Mutating a minibinder against a Cellulomonas excisionase family protein

The target is an excisionase family DNA binding protein from Cellulomonas.

Target sequence: MPPRFLTLADVSEVLNISAQQTYQLLHSGDLRGIQIGPKKIWRIEASELEGYIQRMYERTRPASAEQVDADR

Starting binder sequence: DNFFSRLLGLSAEELRRALRLLRDDPERFEREMVRLARRNMRSIGNDDPEIIRGYAEFMEQIFEENADRIDRALRRLQ

Predicted structure:
Amino acid sequence: MPPRFLTLADVSEVLNISAQQTYQLLHSGDLRGIQIGPKKIWRIEASELEGYIQRMYERTRPASAEQVDADR
Amino acid sequence: DNFFSRLLGLSAEELRRALRLLRDDPERFEREMVRLARRNMRSIGNDDPEIIRGYAEFMEQIFEENADRIDRALRRLQ
């Protein structure tokens, strides 16, 4: 299966956030994307979005049992 | 009240005007995108000119890639 690249609107729709919030994620580096050609068209690989979502799940879990209760 | 209004933080009238400018007057379209980007970034506390210009280009890309979808959404509001 070929790699899927998403548009800005796609990413914003998946995350249910504004374009402004999507831009901040890309600009800060929290979500990685590429800019293509002289017009600097943004594209975000689906695997990068999936990785971002996974990291956000870990940040929002109520105290990770593995992190908080781990003896070591 | 449509997906693109929520996505871009713009009213239907602002979307409609932006589409007209994109079609008819690209220089004014770019200026309008900077104006709207500045307003919207300032609403979240960001006044950095470089960031505002980058976001303006971000908005331009959304309009350019989705012009037909935006136009259809606006026509359904009639």
């Amino acid at each position: 299966m070929p790699p899927r690249f998403l548009t800005l609107a796609d990413v914003s729709e998946v995350l249910n956030i504004s374009a402004q919030q999507t831009y901040q994620l890309l600009h800060s580096g929290d979500l990685r994307g590429i800019q293509i050609g002289p017009k600097k068209i943004w594209r975000i690989e689906a695997s990068e979005l999936e990785g971002y979502i996974q990291r956000m799940y870990e940040r929002t879990r109520p105290a990770s049992a593995e992190q908080v209760d781990a003896d070591r | 009240d449509n997906f693109f209004s929520r996505l871009l933080g713009l009213s239907a009238e602002e979307l409609r005007r932006a589409l007209r400018l994109l079609r008819d007057d690209p220089e004014r379209f770019e200026r309008e995108m900077v104006r709207l980007a500045r307003r919207n970034m300032r609403s979240i506390g960001n006044d950095d000119p470089e960031i505002i210009r980058g976001y303006a280009e971000f908005m331009e890309q959304i309009f350019e890639e989705n012009a037909d979808r935006i136009d259809r959404a606006l026509r359904r509001l009639q």

All structures and changes in binding described here are computed predictions, not experimental observations.

Variant 1. What happens with F3->M/L7->F, both in the binder's first helix?

Result: Predicted affinity decreases, and the starting design remains the running best. Binder F7 keeps leucine's contacts with target A9 and A19 and adds L8 and S12, but M3 loses the packing of F3 against target E13. Elsewhere, some contacts form while binder F58 loses target Y23 and W42. Neither mutation can be blamed alone.

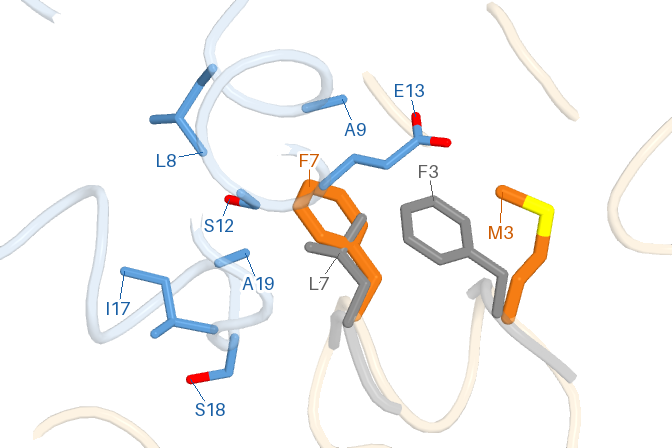
F3->M/L7->F near target L8, A9, S12, E13 and A19, with old side chains gray, new ones orange and target residues blue. Throughout, dashed lines are the polar contacts of just the one model drawn; the discussion ignores those that don't recur across predictions.

Variant 2. How does the binder respond to L7->A alone?

Result: The mutation decreases predicted affinity. Alanine retains the backbone hydrogen bond to target A19 but no longer rests against A9 or A19, suggesting that this nonpolar contact helps the starting design.

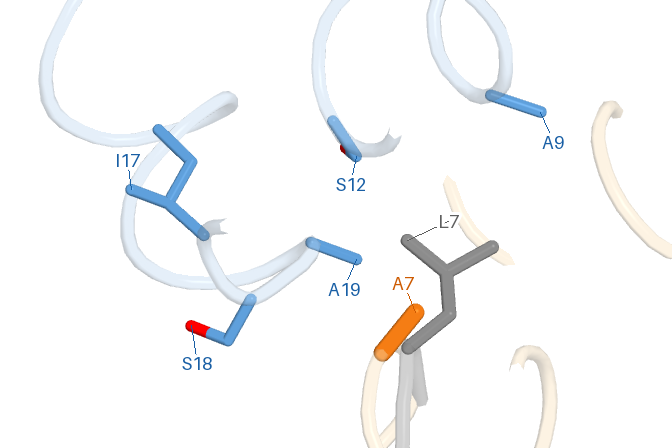
L7->A beside target A9, S12 and A19.

Variant 3. What does F58->L do in the binder's fourth helix?

Result: Predicted affinity is about the same, so the mutation is not kept. The ring touches target L8, A19, T22, Y23, L26 and W42, whereas leucine reaches only L8 and Y23. Binder Q61 gains a hydrogen bond to the target K39 backbone. The ring's broad coverage appears dispensable.

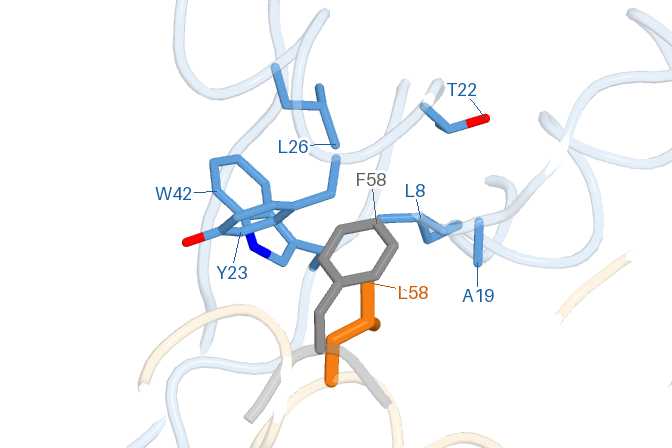
F58->L among target L8, A19, T22, Y23, L26 and W42.

Variant 4. One turn further along that helix, what follows from I62->V?

Result: Predicted affinity decreases. Binder I62 lies against target L8, and with the shorter valine the binder has no reliably modelled placement. Poorer hydrophobic packing is a possible cause, but there are no new contacts to confirm it.

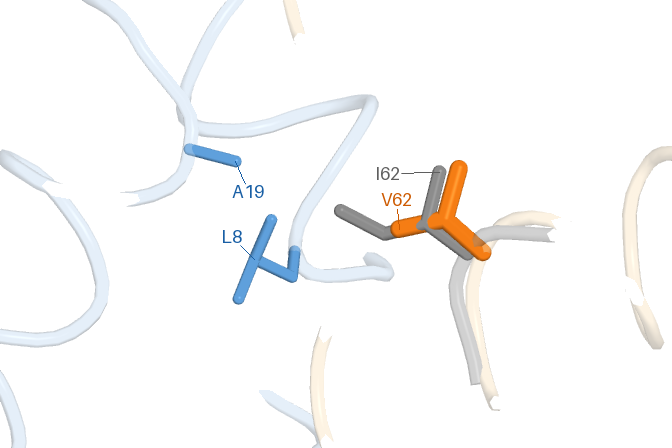
I62->V near target L8 and A19.

Variant 5. How does L7->R/M41->I, in the binder's first and third helices, fare?

Result: The pair decreases predicted affinity. R7 keeps the backbone bond to target A19 but trades packing against A9 and A19 for hydrogen bonds to N16 and the I17 backbone. Binder I41 still touches target Q20 but loses Y23. Either loss of packing could outweigh the added polar contacts.

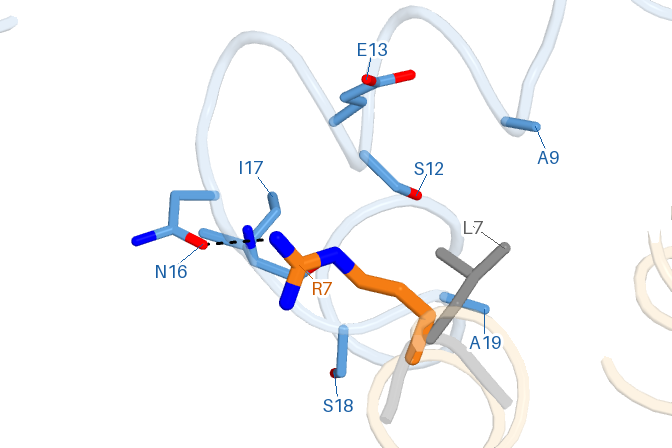
L7->R near target A9, N16, I17 and A19.

Variant 6. What if the binder carries R6->A/I62->V, in its first and fourth helices?

Result: There is a decrease in predicted affinity. Binder R6 only grazes target S18, while I62 meets L8, and the variant's placement is uncertain. Since I62->V behaves this way alone, little can be learned about R6->A.

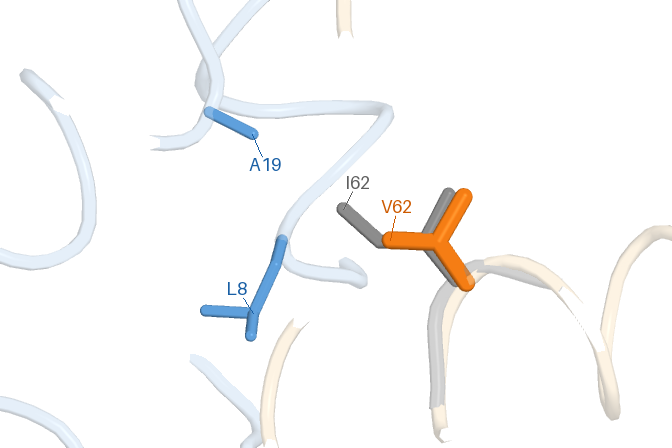
I62->V, from the paired mutations, beside target L8 and A19.

Variant 7. What is the effect of I62->T on the binder?

Result: Predicted affinity decreases sharply, and no dependable bound arrangement emerges. Threonine resembles valine in shape but has a hydroxyl in place of a methyl. Its larger penalty suggests that polarity is unwelcome beside target L8.

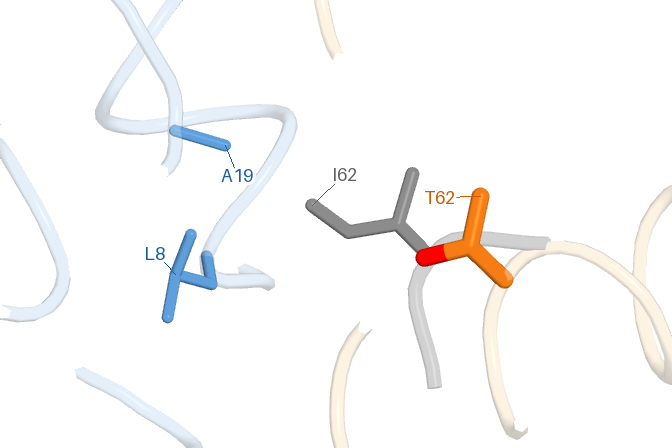
I62->T near target L8 and A19.

Variant 8. Back in the binder's first helix, what does R6->I do?

Result: It decreases predicted affinity. Both arginine and isoleucine merely brush target S18, so the contacts do not explain the difference.

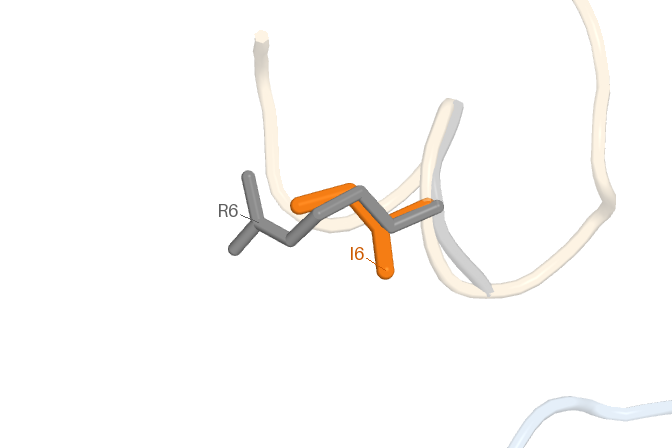
R6->I, with no target residue close enough to be drawn.

Variant 9. What comes of I51->F/Q61->L in the binder's fourth helix?

Result: Predicted affinity is essentially unchanged, and neither mutation is kept. Binder I51 touches target H27 and hydrogen bonds to Y23 through its backbone, whereas F51 lies against Y23 and Q24. L61 keeps target L8 and I41 but loses both packing and a hydrogen bond with W42. Binder N40 also loses its backbone bond to target Q20. The new aromatic packing may offset these losses.

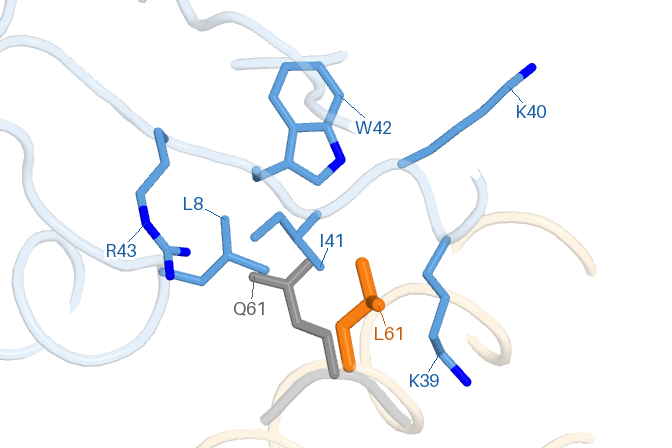
Q61->L near target L8, I41 and W42.

Variant 10. How does the binder fare with Q61->E?

Result: A large decrease in predicted affinity follows, and the binder cannot be placed with confidence. Q61 sits against target L8, I41 and W42 and hydrogen bonds to the W42 backbone. Glutamate is similar in size but cannot donate a hydrogen bond, and its charge may be costly among these nonpolar side chains.

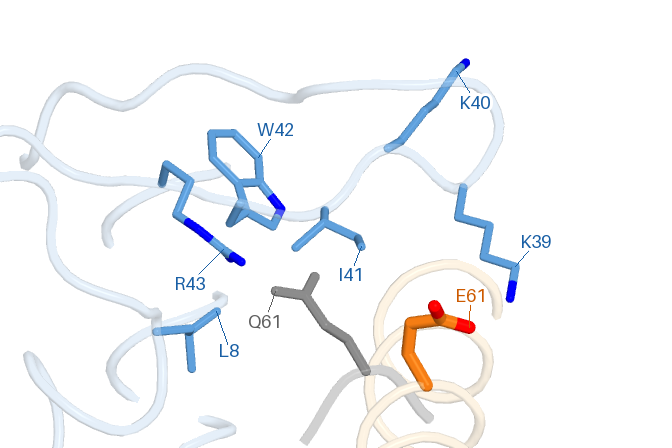
Q61->E near target L8, K40, I41 and W42.

Variant 11. What does L7->V do in the binder's first helix?

Result: Predicted affinity holds about level, and leucine stays. Valine preserves the packing and backbone bond with target A19 and touches S12 instead of A9, apparently an even exchange.

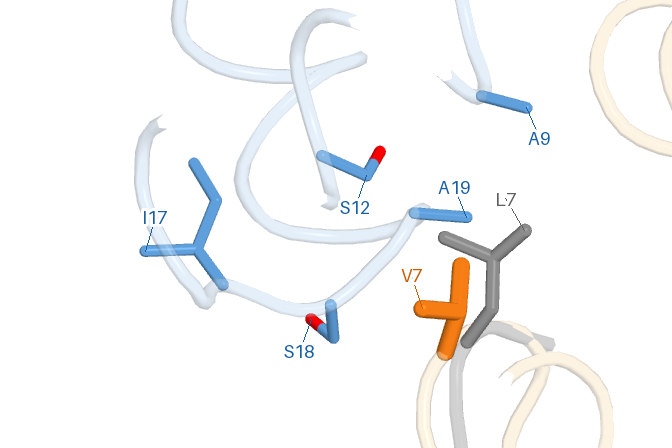
L7->V beside target A9, S12 and A19.

Variant 12. What happens when the binder carries Q61->L by itself?

Result: Predicted affinity decreases. Leucine contacts target K39 and I41 but gives up L8 and W42, and binder F58 loses W42 as well. Like glutamate, leucine has no side-chain donor, which points to the value of glutamine's bond to the target backbone. This also suggests that I51->F compensates in variant 9.

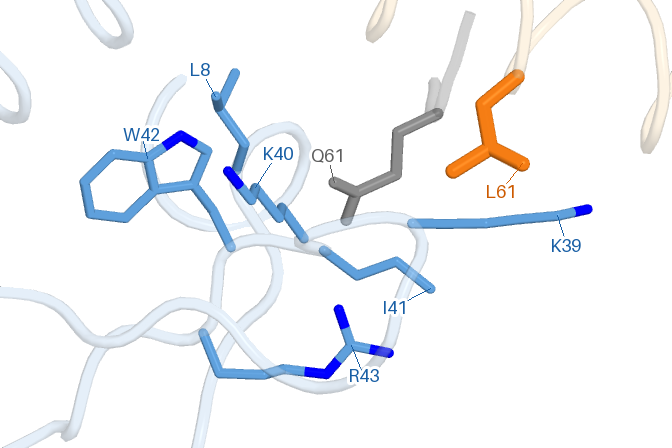
Q61->L beside target K39, I41 and W42.

Variant 13. In the binder's third helix, what is the effect of N40->S?

Result: Predicted affinity increases, making this variant the running best. Serine keeps the backbone hydrogen bond to target Q20 and adds a bond from its side chain. The short hydroxyl group probably suits the position of Q20 better than asparagine's amide does.

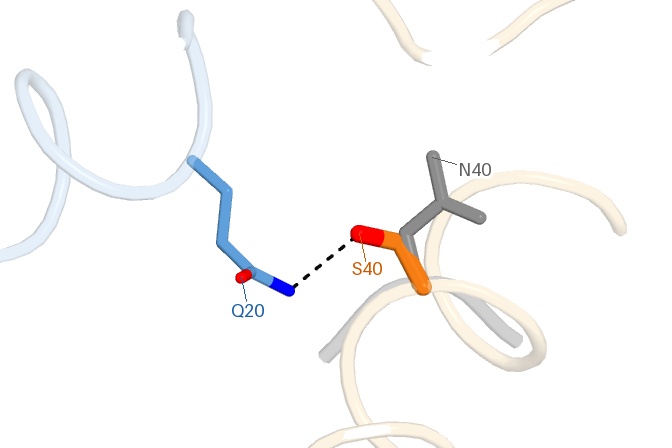
N40->S beside target Q20.

Variant 14. What does S5->Q/L7->A do in the first helix of the running best?

Result: The pair increases predicted affinity, and both mutations are carried forward with N40->S. Neither S5 nor Q5 makes lasting contact with the target. A7 loses packing against target A19 but keeps the backbone bond. Meanwhile, binder F3 gains target S12, and binder R69 forms a salt bridge with target E13, so a small shift in fit may repay the lost packing. L7->A alone is unfavorable in the starting design, and the difference could come from Q5, S40 or the combination.

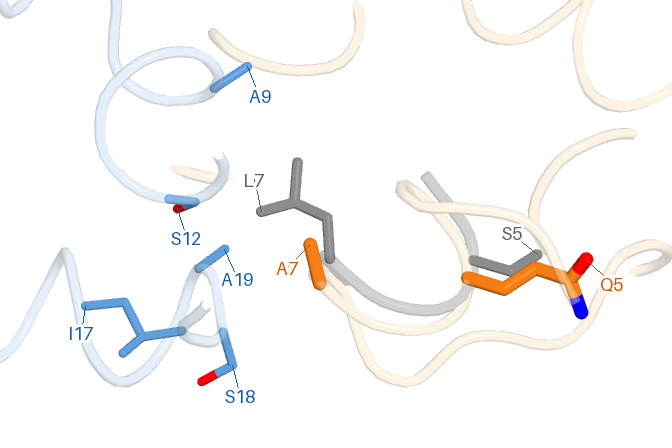
S5->Q/L7->A near target A9, S12 and A19.

Variant 15. How does F3->N, near the binder's amino terminus, affect the running best?

Result: Predicted affinity decreases greatly. F3 lies against target S12 and E13, while asparagine holds no persistent contact. Methionine also loses contact here in variant 1, suggesting that the ring's size and flat face suit this surface.

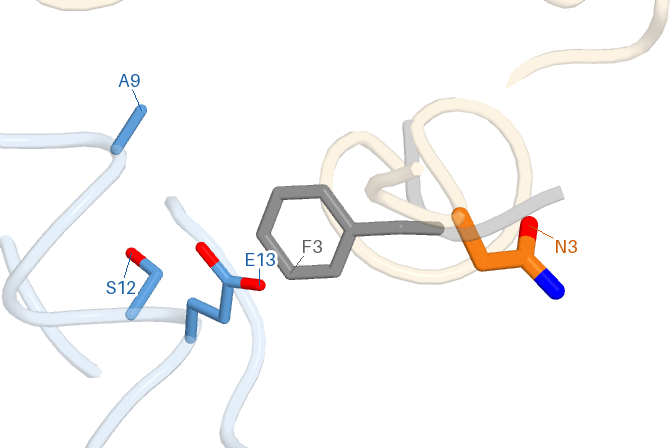
F3->N near target A9, S12 and E13.

Variant 16. What follows from E64->D in the binder's fourth helix?

Result: There is little change in predicted affinity, and E64 stays. Neither acidic side chain engages the target steadily, which fits the neutral outcome.

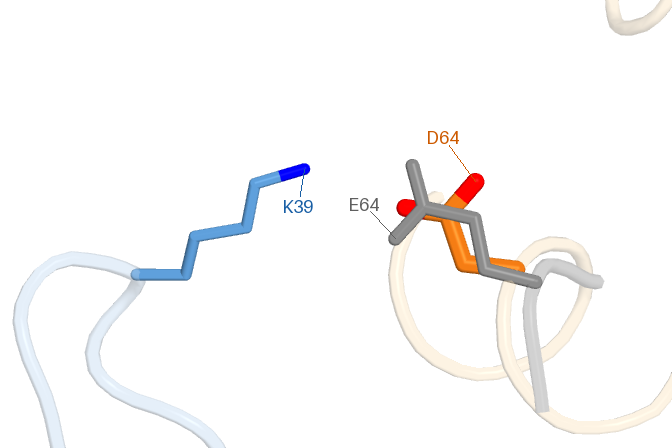
E64->D near target K39.

Variant 17. What does A7->D do in the binder's first helix?

Result: Predicted affinity decreases steeply, so alanine stays. Aspartate keeps the backbone bond, touches target A19 and adds hydrogen bonds to S12 and the A19 backbone. However, binder F3 exchanges target S12 for A9, and binder R69 loses its salt bridge to target E13. The new bonds may not repay that disruption and the cost of partly burying a charge.

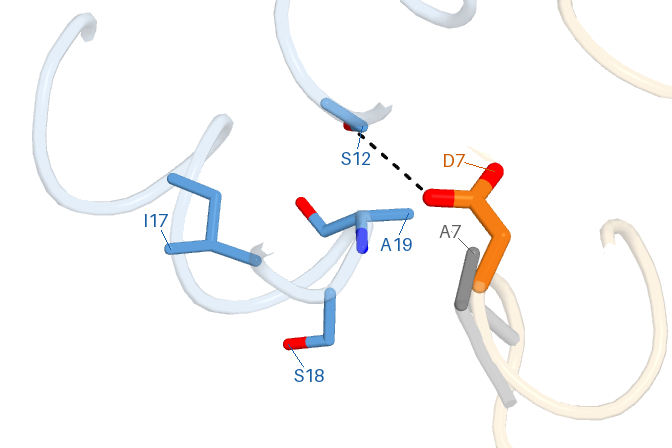
A7->D beside target S12, I17, S18 and A19.

Variant 18. How does the running best respond to F58->V in its fourth helix?

Result: Predicted affinity increases, and the mutation is kept. Valine retains target L8 and Y23 while giving up T22, L26 and W42. Binder Q61 gains a hydrogen bond to the target K40 backbone but stops packing against L8 and W42, and binder I62 also loses target L8. A compact side chain may let the helix settle more favorably. Leucine makes similar contacts without a gain in variant 3, though in a different background, so the contacts explain this only partly.

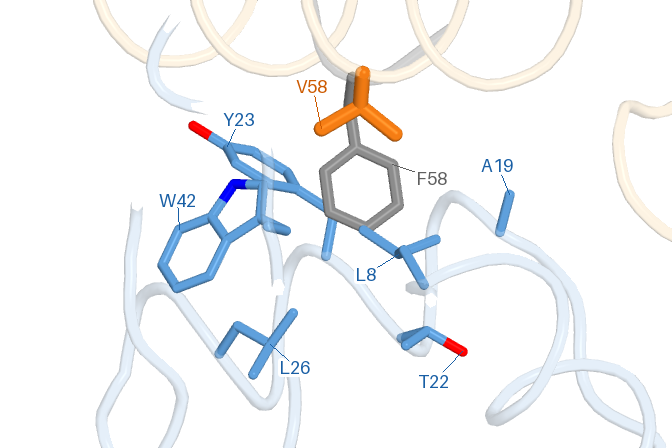
F58->V among target L8, T22, Y23, L26 and W42.

The best design overall is variant 18, carrying S5->Q/L7->A/N40->S/F58->V. Its predicted affinity is far higher than that of the start, and its interface is modelled with confidence.

Final binder sequence: DNFFQRALGLSAEELRRALRLLRDDPERFEREMVRLARRSMRSIGNDDPEIIRGYAEVMEQIFEENADRIDRALRRLQ

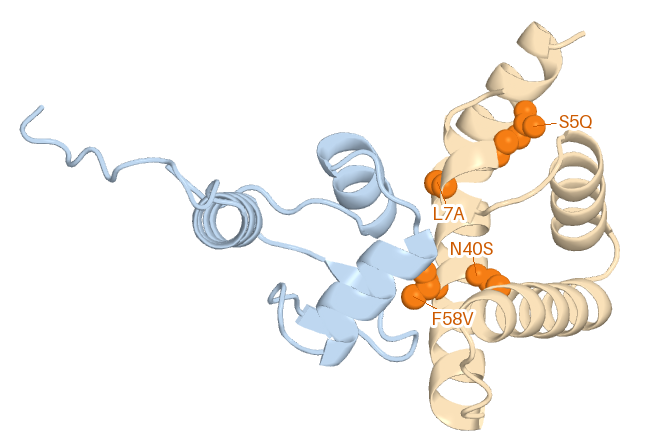
The final complex, with the target pale blue, the binder pale orange and side chains that differ from the start as orange spheres.

For this target, the predictions favor nonpolar packing supported by well-placed hydrogen bonds. Binder M41, I44, I51 and Y55 cover the target helix bearing A19, Q20, Y23 and H27, with a serine at binder position 40 bonding to Q20. They favor an aromatic ring at position 3 against target S12 and E13, a compact hydrophobic residue at 58 against target L8 and Y23, and glutamine at 61 to bond with the target K40 and W42 backbone. Position 7 pairs its backbone with target A19 and suits an aliphatic side chain, with alanine favored only alongside Q5 and S40. Binder E65 and R69 add salt bridges to target R43 and E13, respectively, though neither is tested by mutation.

The predictions argue against charge at binder position 7, a small polar residue at 3, isoleucine at 6, glutamate or a lone change to leucine at 61, and a shorter or more polar replacement for I62. Extra contacts alone do not ensure higher predicted affinity.